Mutations in a minibinder designed against TsaE

The target was the bacterial tRNA threonylcarbamoyladenosine biosynthesis protein TsaE.

Target sequence: MNCIEVKGLEKTQEIALKLGQSLRRGDIICLTGDLGAGKTTFTKALAMGLGVTDTVTSPTFTIIQEYEGRLPLYHFDVYRIDDPQAMEDIGFDEYLFGDGVCVIEWANIIKELIPNNSLWIEILVNGEEERRIYFNYSVGYEKIIEELLKI

Starting binder sequence: NIEEAEKIFKELLKEAYTANDKGDFKYLEKEVEKLMKQLAKSGSPEAKKLIKRLERFHESLRRMIER

Backbone model:
Amino acid sequence: MNCIEVKGLEKTQEIALKLGQSLRRGDIICLTGDLGAGKTTFTKALAMGLGVTDTVTSPTFTIIQEYEGRLPLYHFDVYRIDDPQAMEDIGFDEYLFGDGVCVIEWANIIKELIPNNSLWIEILVNGEEERRIYFNYSVGYEKIIEELLKI
Amino acid sequence: NIEEAEKIFKELLKEAYTANDKGDFKYLEKEVEKLMKQLAKSGSPEAKKLIKRLERFHESLRRMIER
């Protein structure tokens, strides 16, 4: 089981930064965890690792926001999705099988729309400043995760 | 026609969700190439737009084959 226990915001940010530095075209990152667990903090640090210089915020109402780093970053927040047609309307599957990196907050809400070749990251609250971060994937993230576990 | 080509594209994207090995990705790559060739015969603006979308998908499939 691929798991990292972290204390404090800085360690979470360090892990996310390293992940962002390692991502490749077509990578799909699915973030889950309760409200306040740190998904947006993780995403901001990941975006920094991709070289994004714009201010990154969760697109809770617009569903998607696009950024440019060393690769395109397609940042989704699906918290408010209650109709799968909304994902089809924005061409979600074309982003998934496109030329950039997808980062999807609340990905569990649309789990049936996520392909097998994705990386799932679950952030669990384990105390006031403590988190446990789980990494799950079927294929294609072995090397990236090995490097993250060394941090 | 364009409407039929859009349906085929959506079906190929659905198949990509469950693709697991190089054989799966190679099959999809060939189907995308067939569709692009058919659309190229049209020359319409709609066909050209759809071809560009298919090209991005094609590149994604090639990356998966090479992984």
């Amino acid at each position: 089981m691929n798991c990292i226990e972290v204390k404090g915001l800085e360690k979470t940010q360090e892990i996310a930064l390293k992940l962002g530095q390692s991502l490749r075209r077509g990578d799909i990152i699915c973030l889950t965890g309760d409200l306040g667990a740190g998904k947006t903090t993780f995403t901001k640090a990941l975006a920094m690792g991709l070289g994004v210089t714009d201010t990154v915020t969760s697109p809770t109402f617009t569903i998607i926001q696009e950024y440019e780093g060393r690769l395109p970053l397609y940042h989704f927040d699906v918290y408010r999705i209650d109709d799968p047609q909304a994902m089809e309307d924005i061409g979600f599957d074309e982003y998934l099988f496109g030329d950039g990196v997808c980062v999807i907050e609340w990905a569990n809400i649309i789990k049936e729309l996520i392909p097998n070749n994705s990386l799932w990251i679950e952030i669990l609250v384990n105390g006031e400043e403590e988190r446990r971060i789980y990494f799950n994937y079927s294929v294609g993230y072995e090397k990236i995760i090995e490097e993250l576990l060394k941090i | 026609n364009i409407e039929e080509a859009e349906k085929i594209f959506k079906e190929l994207l659905k198949e990509a969700y469950t693709a697991n090995d190089k054989g799966d990705f190679k099959y999809l790559e060939k189907e995308v190439e067939k569709l692009m060739k058919q659309l190229a015969k049209s020359g319409s603006p709609e066909a050209k737009k759809l071809i560009k979308r298919l090209e991005r998908f094609h590149e994604s499939l090639r990356r998966m084959i090479e992984r």

Nothing was tested at the bench, so all structures and effects on binding described here are a model's predictions.

The first mutant combined R53L and R67K in the binder's third helix and tail. In the starting design, which served as the initial template, R53 formed a salt bridge with target E94, and R67 formed one with target D27 while lying near the like-charged target R24. The mutant came out behind in the prediction. It could not be placed reliably on the target, leaving its contacts unknown. Leucine cannot pair with a carboxylate and lysine is shorter than arginine, so either mutation may have cost a charge pair.

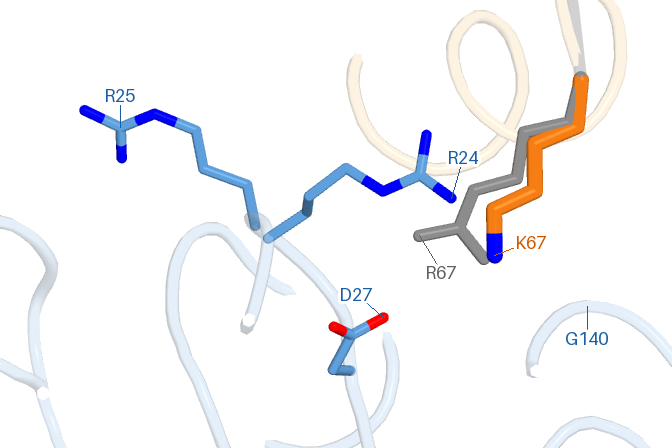
R67K laid onto the template's pose near target R24, R25, D27 and G140, with the old side chain gray, the new one orange and target residues blue. Dashes in these pictures mark polar contacts in a single prediction; the text follows the consensus of the predictions, so the two can differ.

L13A altered a first-helix leucine that rested against target D93 and F97. The prediction put this mutant behind the template, with no dependable binding pose. Since the mutation was made alone, the loss belongs to position 13, where alanine was probably too small to cover the aromatic ring of F97.

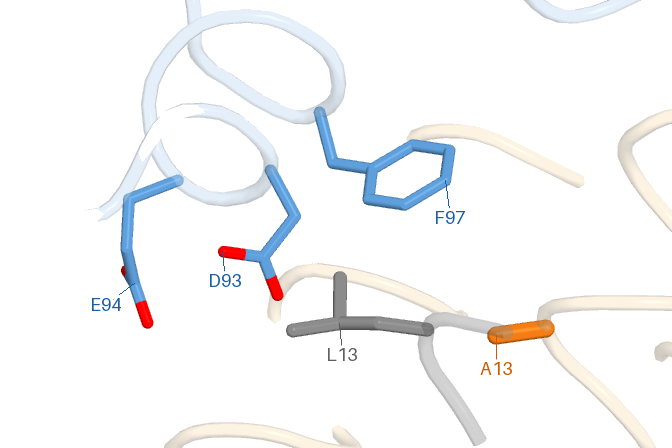
L13A with target D93, E94 and F97.

R56E and R63K were made together in the third helix. R56 only grazed target F97 and D99, whereas R63 lay along target R25 and hydrogen-bonded to the backbone of target G98. This pair came out behind, and its position on the target was uncertain. Glutamate may have been repelled by D99, or lysine may have been a poor substitute for arginine's broad hydrogen-bonding group.

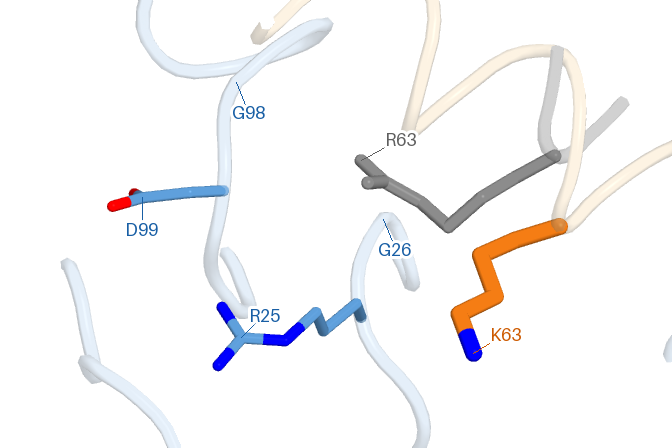
R63K with target R25, G26, G98 and D99.

The next mutant carried F57W and R67Q. Binder F57 sat against target F97, and R67 paired with target D27. In the prediction it fell behind the template and found no settled pose. Tryptophan may have crowded F97, while neutral glutamine could not have kept the salt bridge.

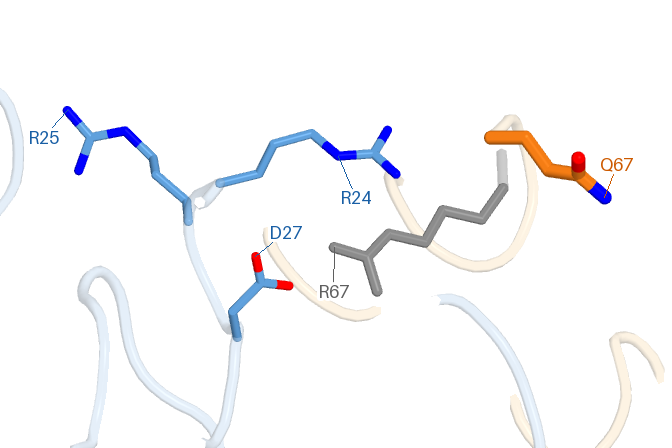
R67Q laid onto the template's pose near target R24, R25 and D27.

Y17Q was paired with S60K. From the first helix, Y17 spread across target D93, L96, F97, L113, I114 and P115, hydrogen-bonded to the backbone of L113, and made a backbone-to-backbone hydrogen bond with target N116. S60 touched target F97. The mutant came out behind, without a trustworthy placement. Glutamine would cover less of the tyrosine's patch, and a long, charged lysine may have fitted badly beside F97.

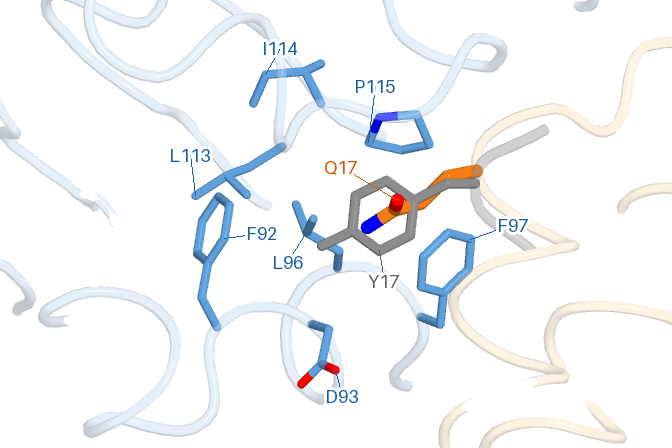
Y17Q with target F92, D93, L96, F97, L113, I114 and P115.

Y17E and R53N replaced that same tyrosine and the arginine bridging to target E94. Here the prediction favored the template, and the mutant's pose was unresolved. Both mutations made the binder more negative opposite target D93 and E94, which plausibly worked against it.

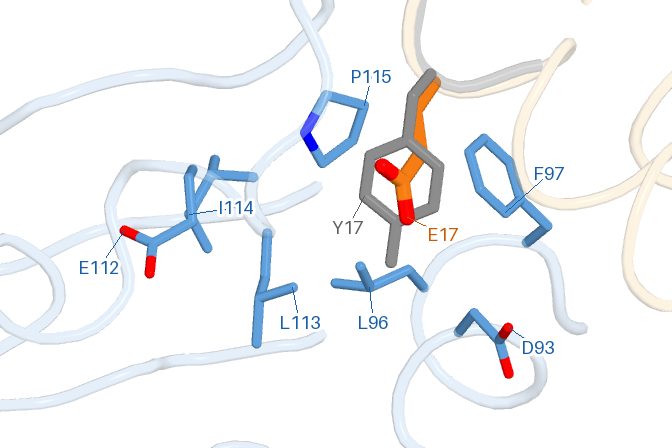
Y17E laid onto the template's pose near target D93, L96, F97, E112, L113, I114 and P115.

A16L and Y17G changed neighboring binder residues, an alanine in contact with target F97 and the tyrosine reaching toward target L113. The mutant finished behind in the prediction and could not be positioned with confidence. Glycine removes the side chain and tends to destabilize helices, and leucine may have been too large for the space at position 16.

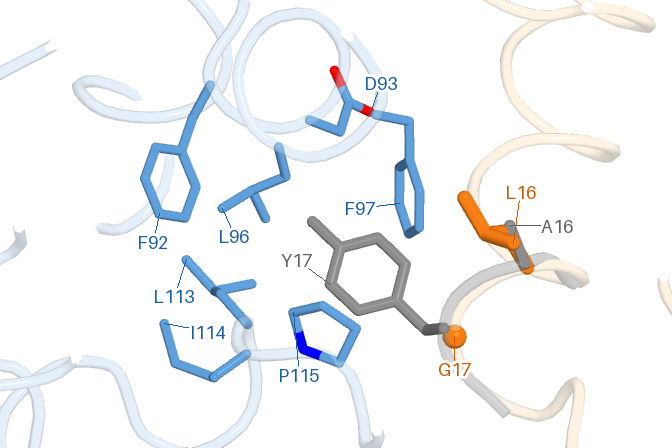
Y17G and A16L laid onto the template's pose near target F92, D93, L96, F97, L113, I114 and P115.

R56T and M64L both fell in the third helix, where R56 brushed target F97 and D99 and M64 leaned on target N117. This mutant came out ahead in the prediction and became the template. T56 settled against target G98 and D99, and L64 reached F97 while keeping the N117 contact. A compact threonine may have suited the target's loop better than a long arginine, and leucine added nonpolar contact with the ring. Their separate contributions are unknown.

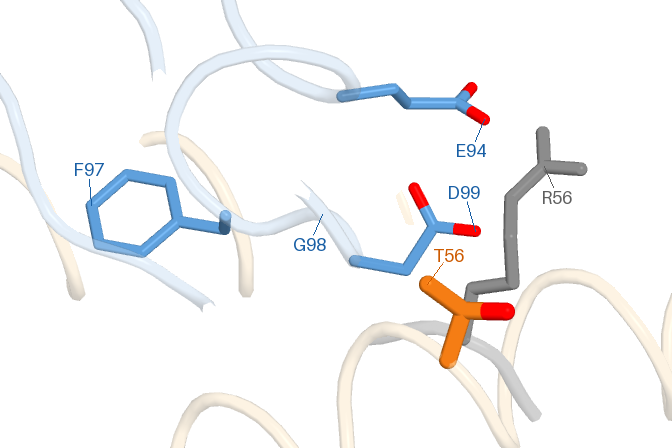
R56T with target E94, F97, G98 and D99.

K10R and Y17F were then introduced. In the new template, K10 formed a salt bridge with target D93, and Y17 lay against target D93, L96, F97 and L113. The prediction placed the mutant far behind. No reliable pose was obtained to explain so large a loss from conservative mutations. Removal of the tyrosine hydroxyl may have mattered, but K10R could also have been responsible.

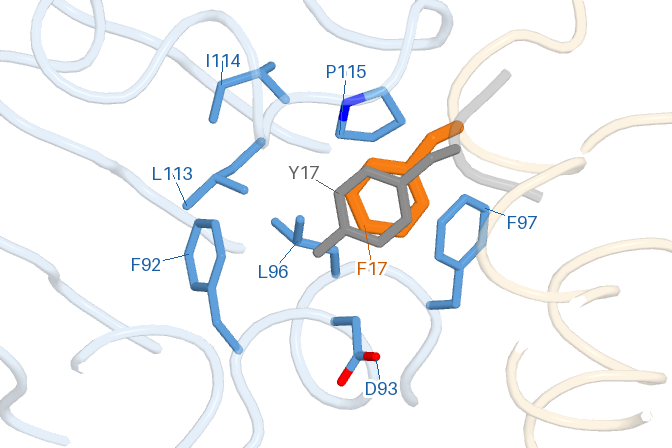
Y17F with target F92, D93, L96, F97, L113, I114 and P115.

T18Y and R63Y added two tyrosines. T18 had no persistent contact with the target, while R63 lay along the like-charged target R25 and hydrogen-bonded to the backbones of R25 and G98. The mutant came out about level in the prediction, and the template was retained. Y18 skimmed target N116, and Y63 stayed against R25 without the hydrogen bonds. Elsewhere, binder Y17 gained a hydrogen bond to the L113 backbone and contact with I114, and binder S60 met G98, but binder L64 lost F97 and N117. The gains and losses may have cancelled.

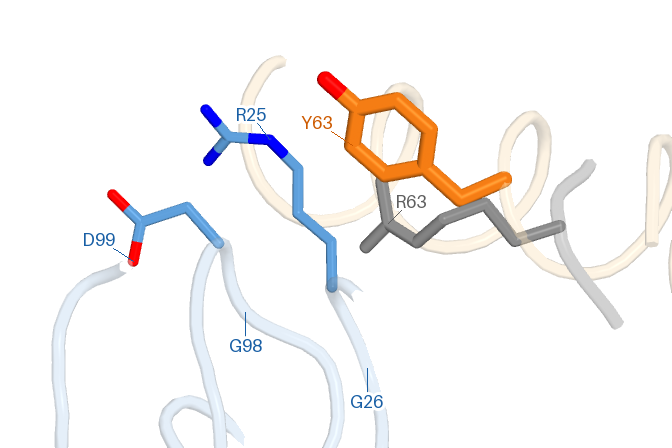
R63Y with target R25, G26, G98 and D99.

Y17D was combined with A19L. The tyrosine covered the patch from target D93 to L113, and A19, in the loop after the first helix, lightly touched target N116. This mutant trailed far behind in the prediction, with no credible placement. As with Y17E, an acid beside D93 was a likely liability, although the bulkier loop residue may have contributed.

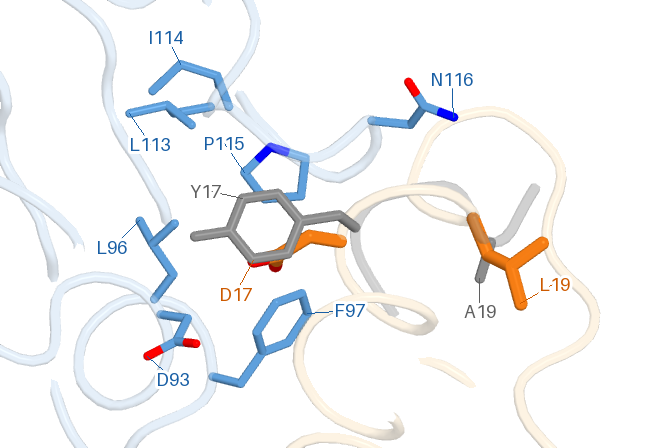
Y17D and A19L laid onto the template's pose near target D93, L96, F97, L113, I114, P115 and N116.

F25Y added a hydroxyl to a second-helix residue of the binder that had no lasting target contact. The mutant came out ahead and was carried forward as the template. Y25 made only glancing contact with target N117, so the predicted gain, though attributable to this mutation, was not well explained by the contacts.

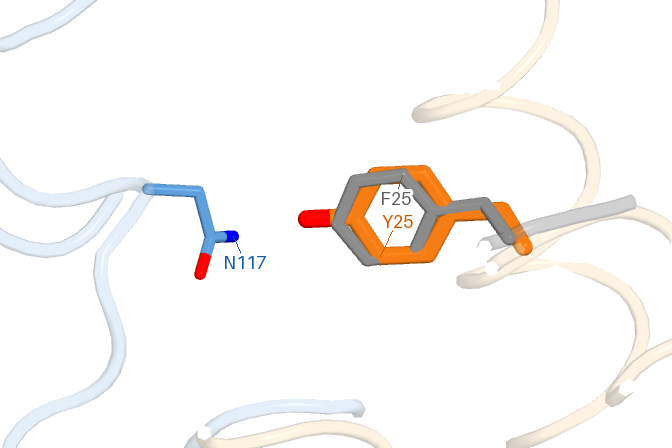
F25Y with target N117.

Y17R and E59R came next. In this template Y17 touched target D93, L96, F97, L113, I114 and P115, while E59, in the third helix, made no consistent contact. The prediction put the mutant far ahead, and it became the template. R17 formed a salt bridge with D93, hydrogen-bonded to the backbone of target E112 and lay against L113. R59 formed a salt bridge with target D99. Binder R63 also paired with D99 and no longer sat close to the charge of target R25, and binder L13 gained contact with target E94. Better charge matching with this acidic surface probably outweighed the lost aromatic packing, though neither mutation was tested alone.

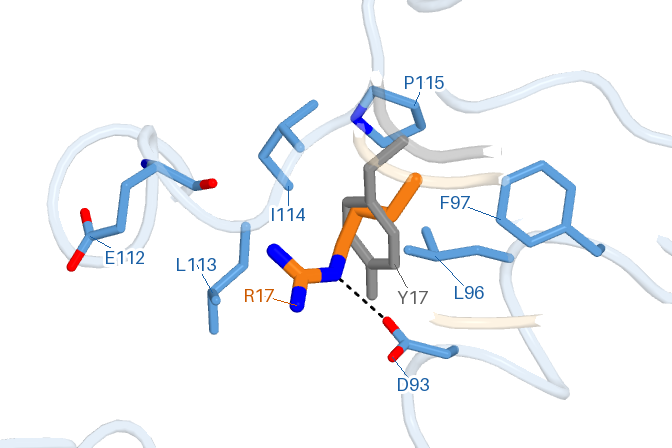
Y17R with target D93, L96, F97, E112, L113, I114 and P115.

K14H and R17Q changed two basic residues of the first helix. K14 was at the fringe of target E88 and D93, and R17 engaged target D93, E112 and L113. The mutant came out far behind in the prediction. H14 remained peripheral, while Q17 touched target L96 and F97 and hydrogen-bonded to the L113 backbone. Binder K10 picked up a salt bridge with D93, but this apparently did not compensate for the lost arginine interactions and reduced positive charge.

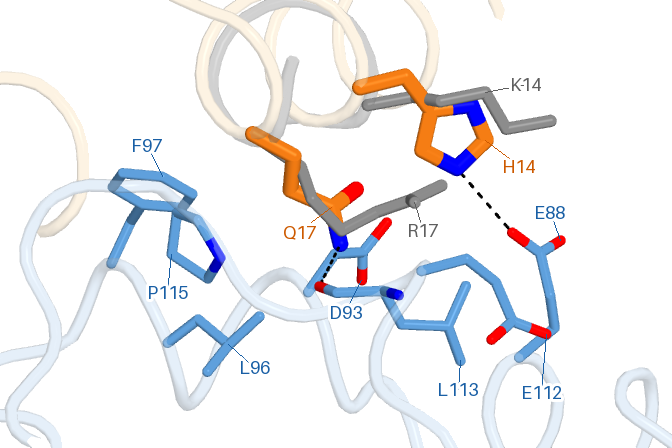
R17Q and K14H with target E88, D93, L96, F97, E112, L113 and P115.

R17E and N20Y reversed the charge paired with target D93 and enlarged a loop residue that just reached target N116. In the prediction this mutant ended far behind, its pose undetermined. Repulsion from D93 would fit the other acidic mutations at position 17, although an effect of Y20 cannot be excluded.

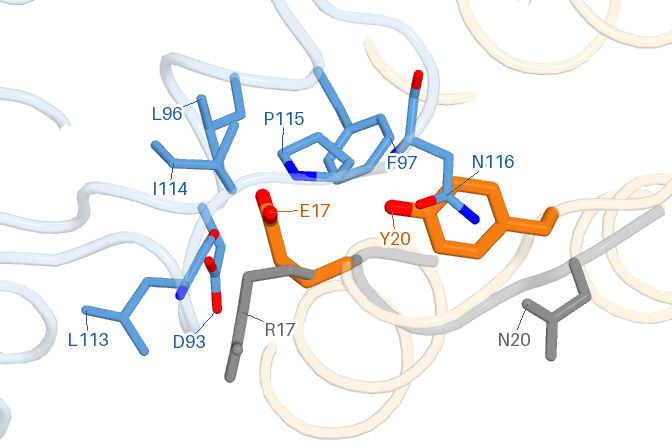
R17E and N20Y laid onto the template's pose near target D93, L96, F97, L113, I114, P115 and N116.

R17H and L64I replaced the arginine bridging to target D93 and the leucine resting on target F97 and N117. The template stayed far ahead of this mutant in the prediction. H17 hydrogen-bonded to D93 and the L113 backbone and touched D93, L113 and P115, but formed no salt bridge. I64 kept F97 and lost N117, and binder L13 lost target E94. A largely neutral histidine probably could not replace the charge pair, and the branching of isoleucine may have added to the loss.

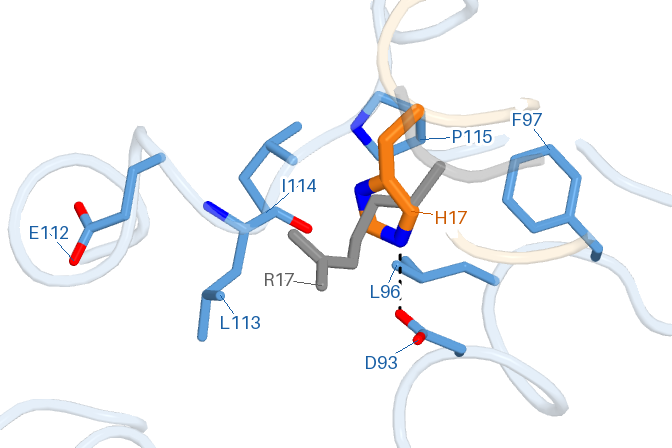
R17H with target D93, L96, F97, E112, L113, I114 and P115.

A16V was made with R63M. A16 contacted target F97, while R63 lay along target R25, hydrogen-bonded to the R25 and G98 backbones and paired with target D99. The mutant came out far behind in the prediction. V16 still met F97, but M63 kept only the packing against R25. Binder R17 also lost its hydrogen bond to E112, and binder R59 its salt bridge with D99. Because Y63 had been tolerated before R59 was introduced, R63 may have mattered more once both arginines shared D99. Alternatively, valine may have nudged the first helix out of place.

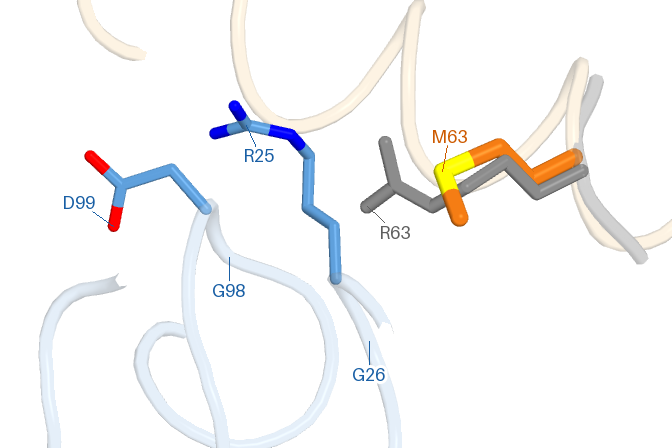
R63M with target R25, G26, G98 and D99.

The best design carried Y17R, F25Y, R56T, E59R and M64L. It came out far ahead of the starting design in the prediction, with a confidently modelled interface.

Final binder sequence: NIEEAEKIFKELLKEARTANDKGDYKYLEKEVEKLMKQLAKSGSPEAKKLIKRLETFHRSLRRLIER

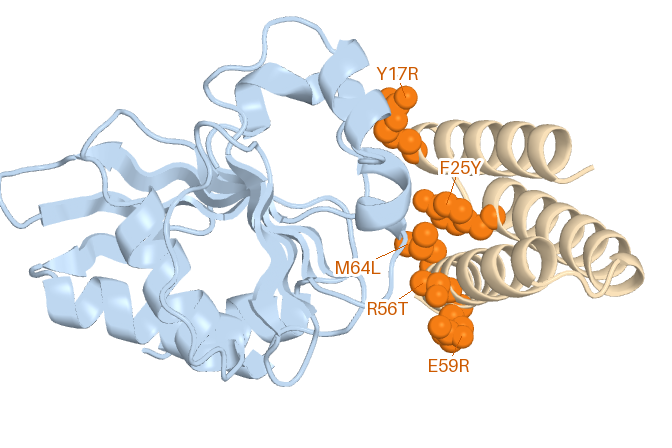
The final complex, with the target pale blue, the binder pale orange and side chains that differ from the start as orange spheres.

The predictions favored a binder that enclosed target F97 in close-fitting side chains and met the surrounding acids with positive charge. Binder L13, A16, F57, S60 and L64 surrounded the ring, with F9 against target E94 and the compact T56 against target G98 and D99. Arginines supplied the salt bridges: R17 to target D93, R53 to E94, R59 and R63 to D99, and R67 to D27. At position 17, the best design combined charge, length and hydrogen bonding to the target backbone. Tyrosine was preferred at binder position 25, for unclear reasons.

The predictions argued against shrinking L13 and, less directly, against acids at positions 17 and 56, larger residues at 16, 57 and 60, and removal of the charges at 17, 53 and 67 or of R63 once R59 was present. Only L13A and F25Y were examined alone, so the other preferences remain inferences from paired mutations.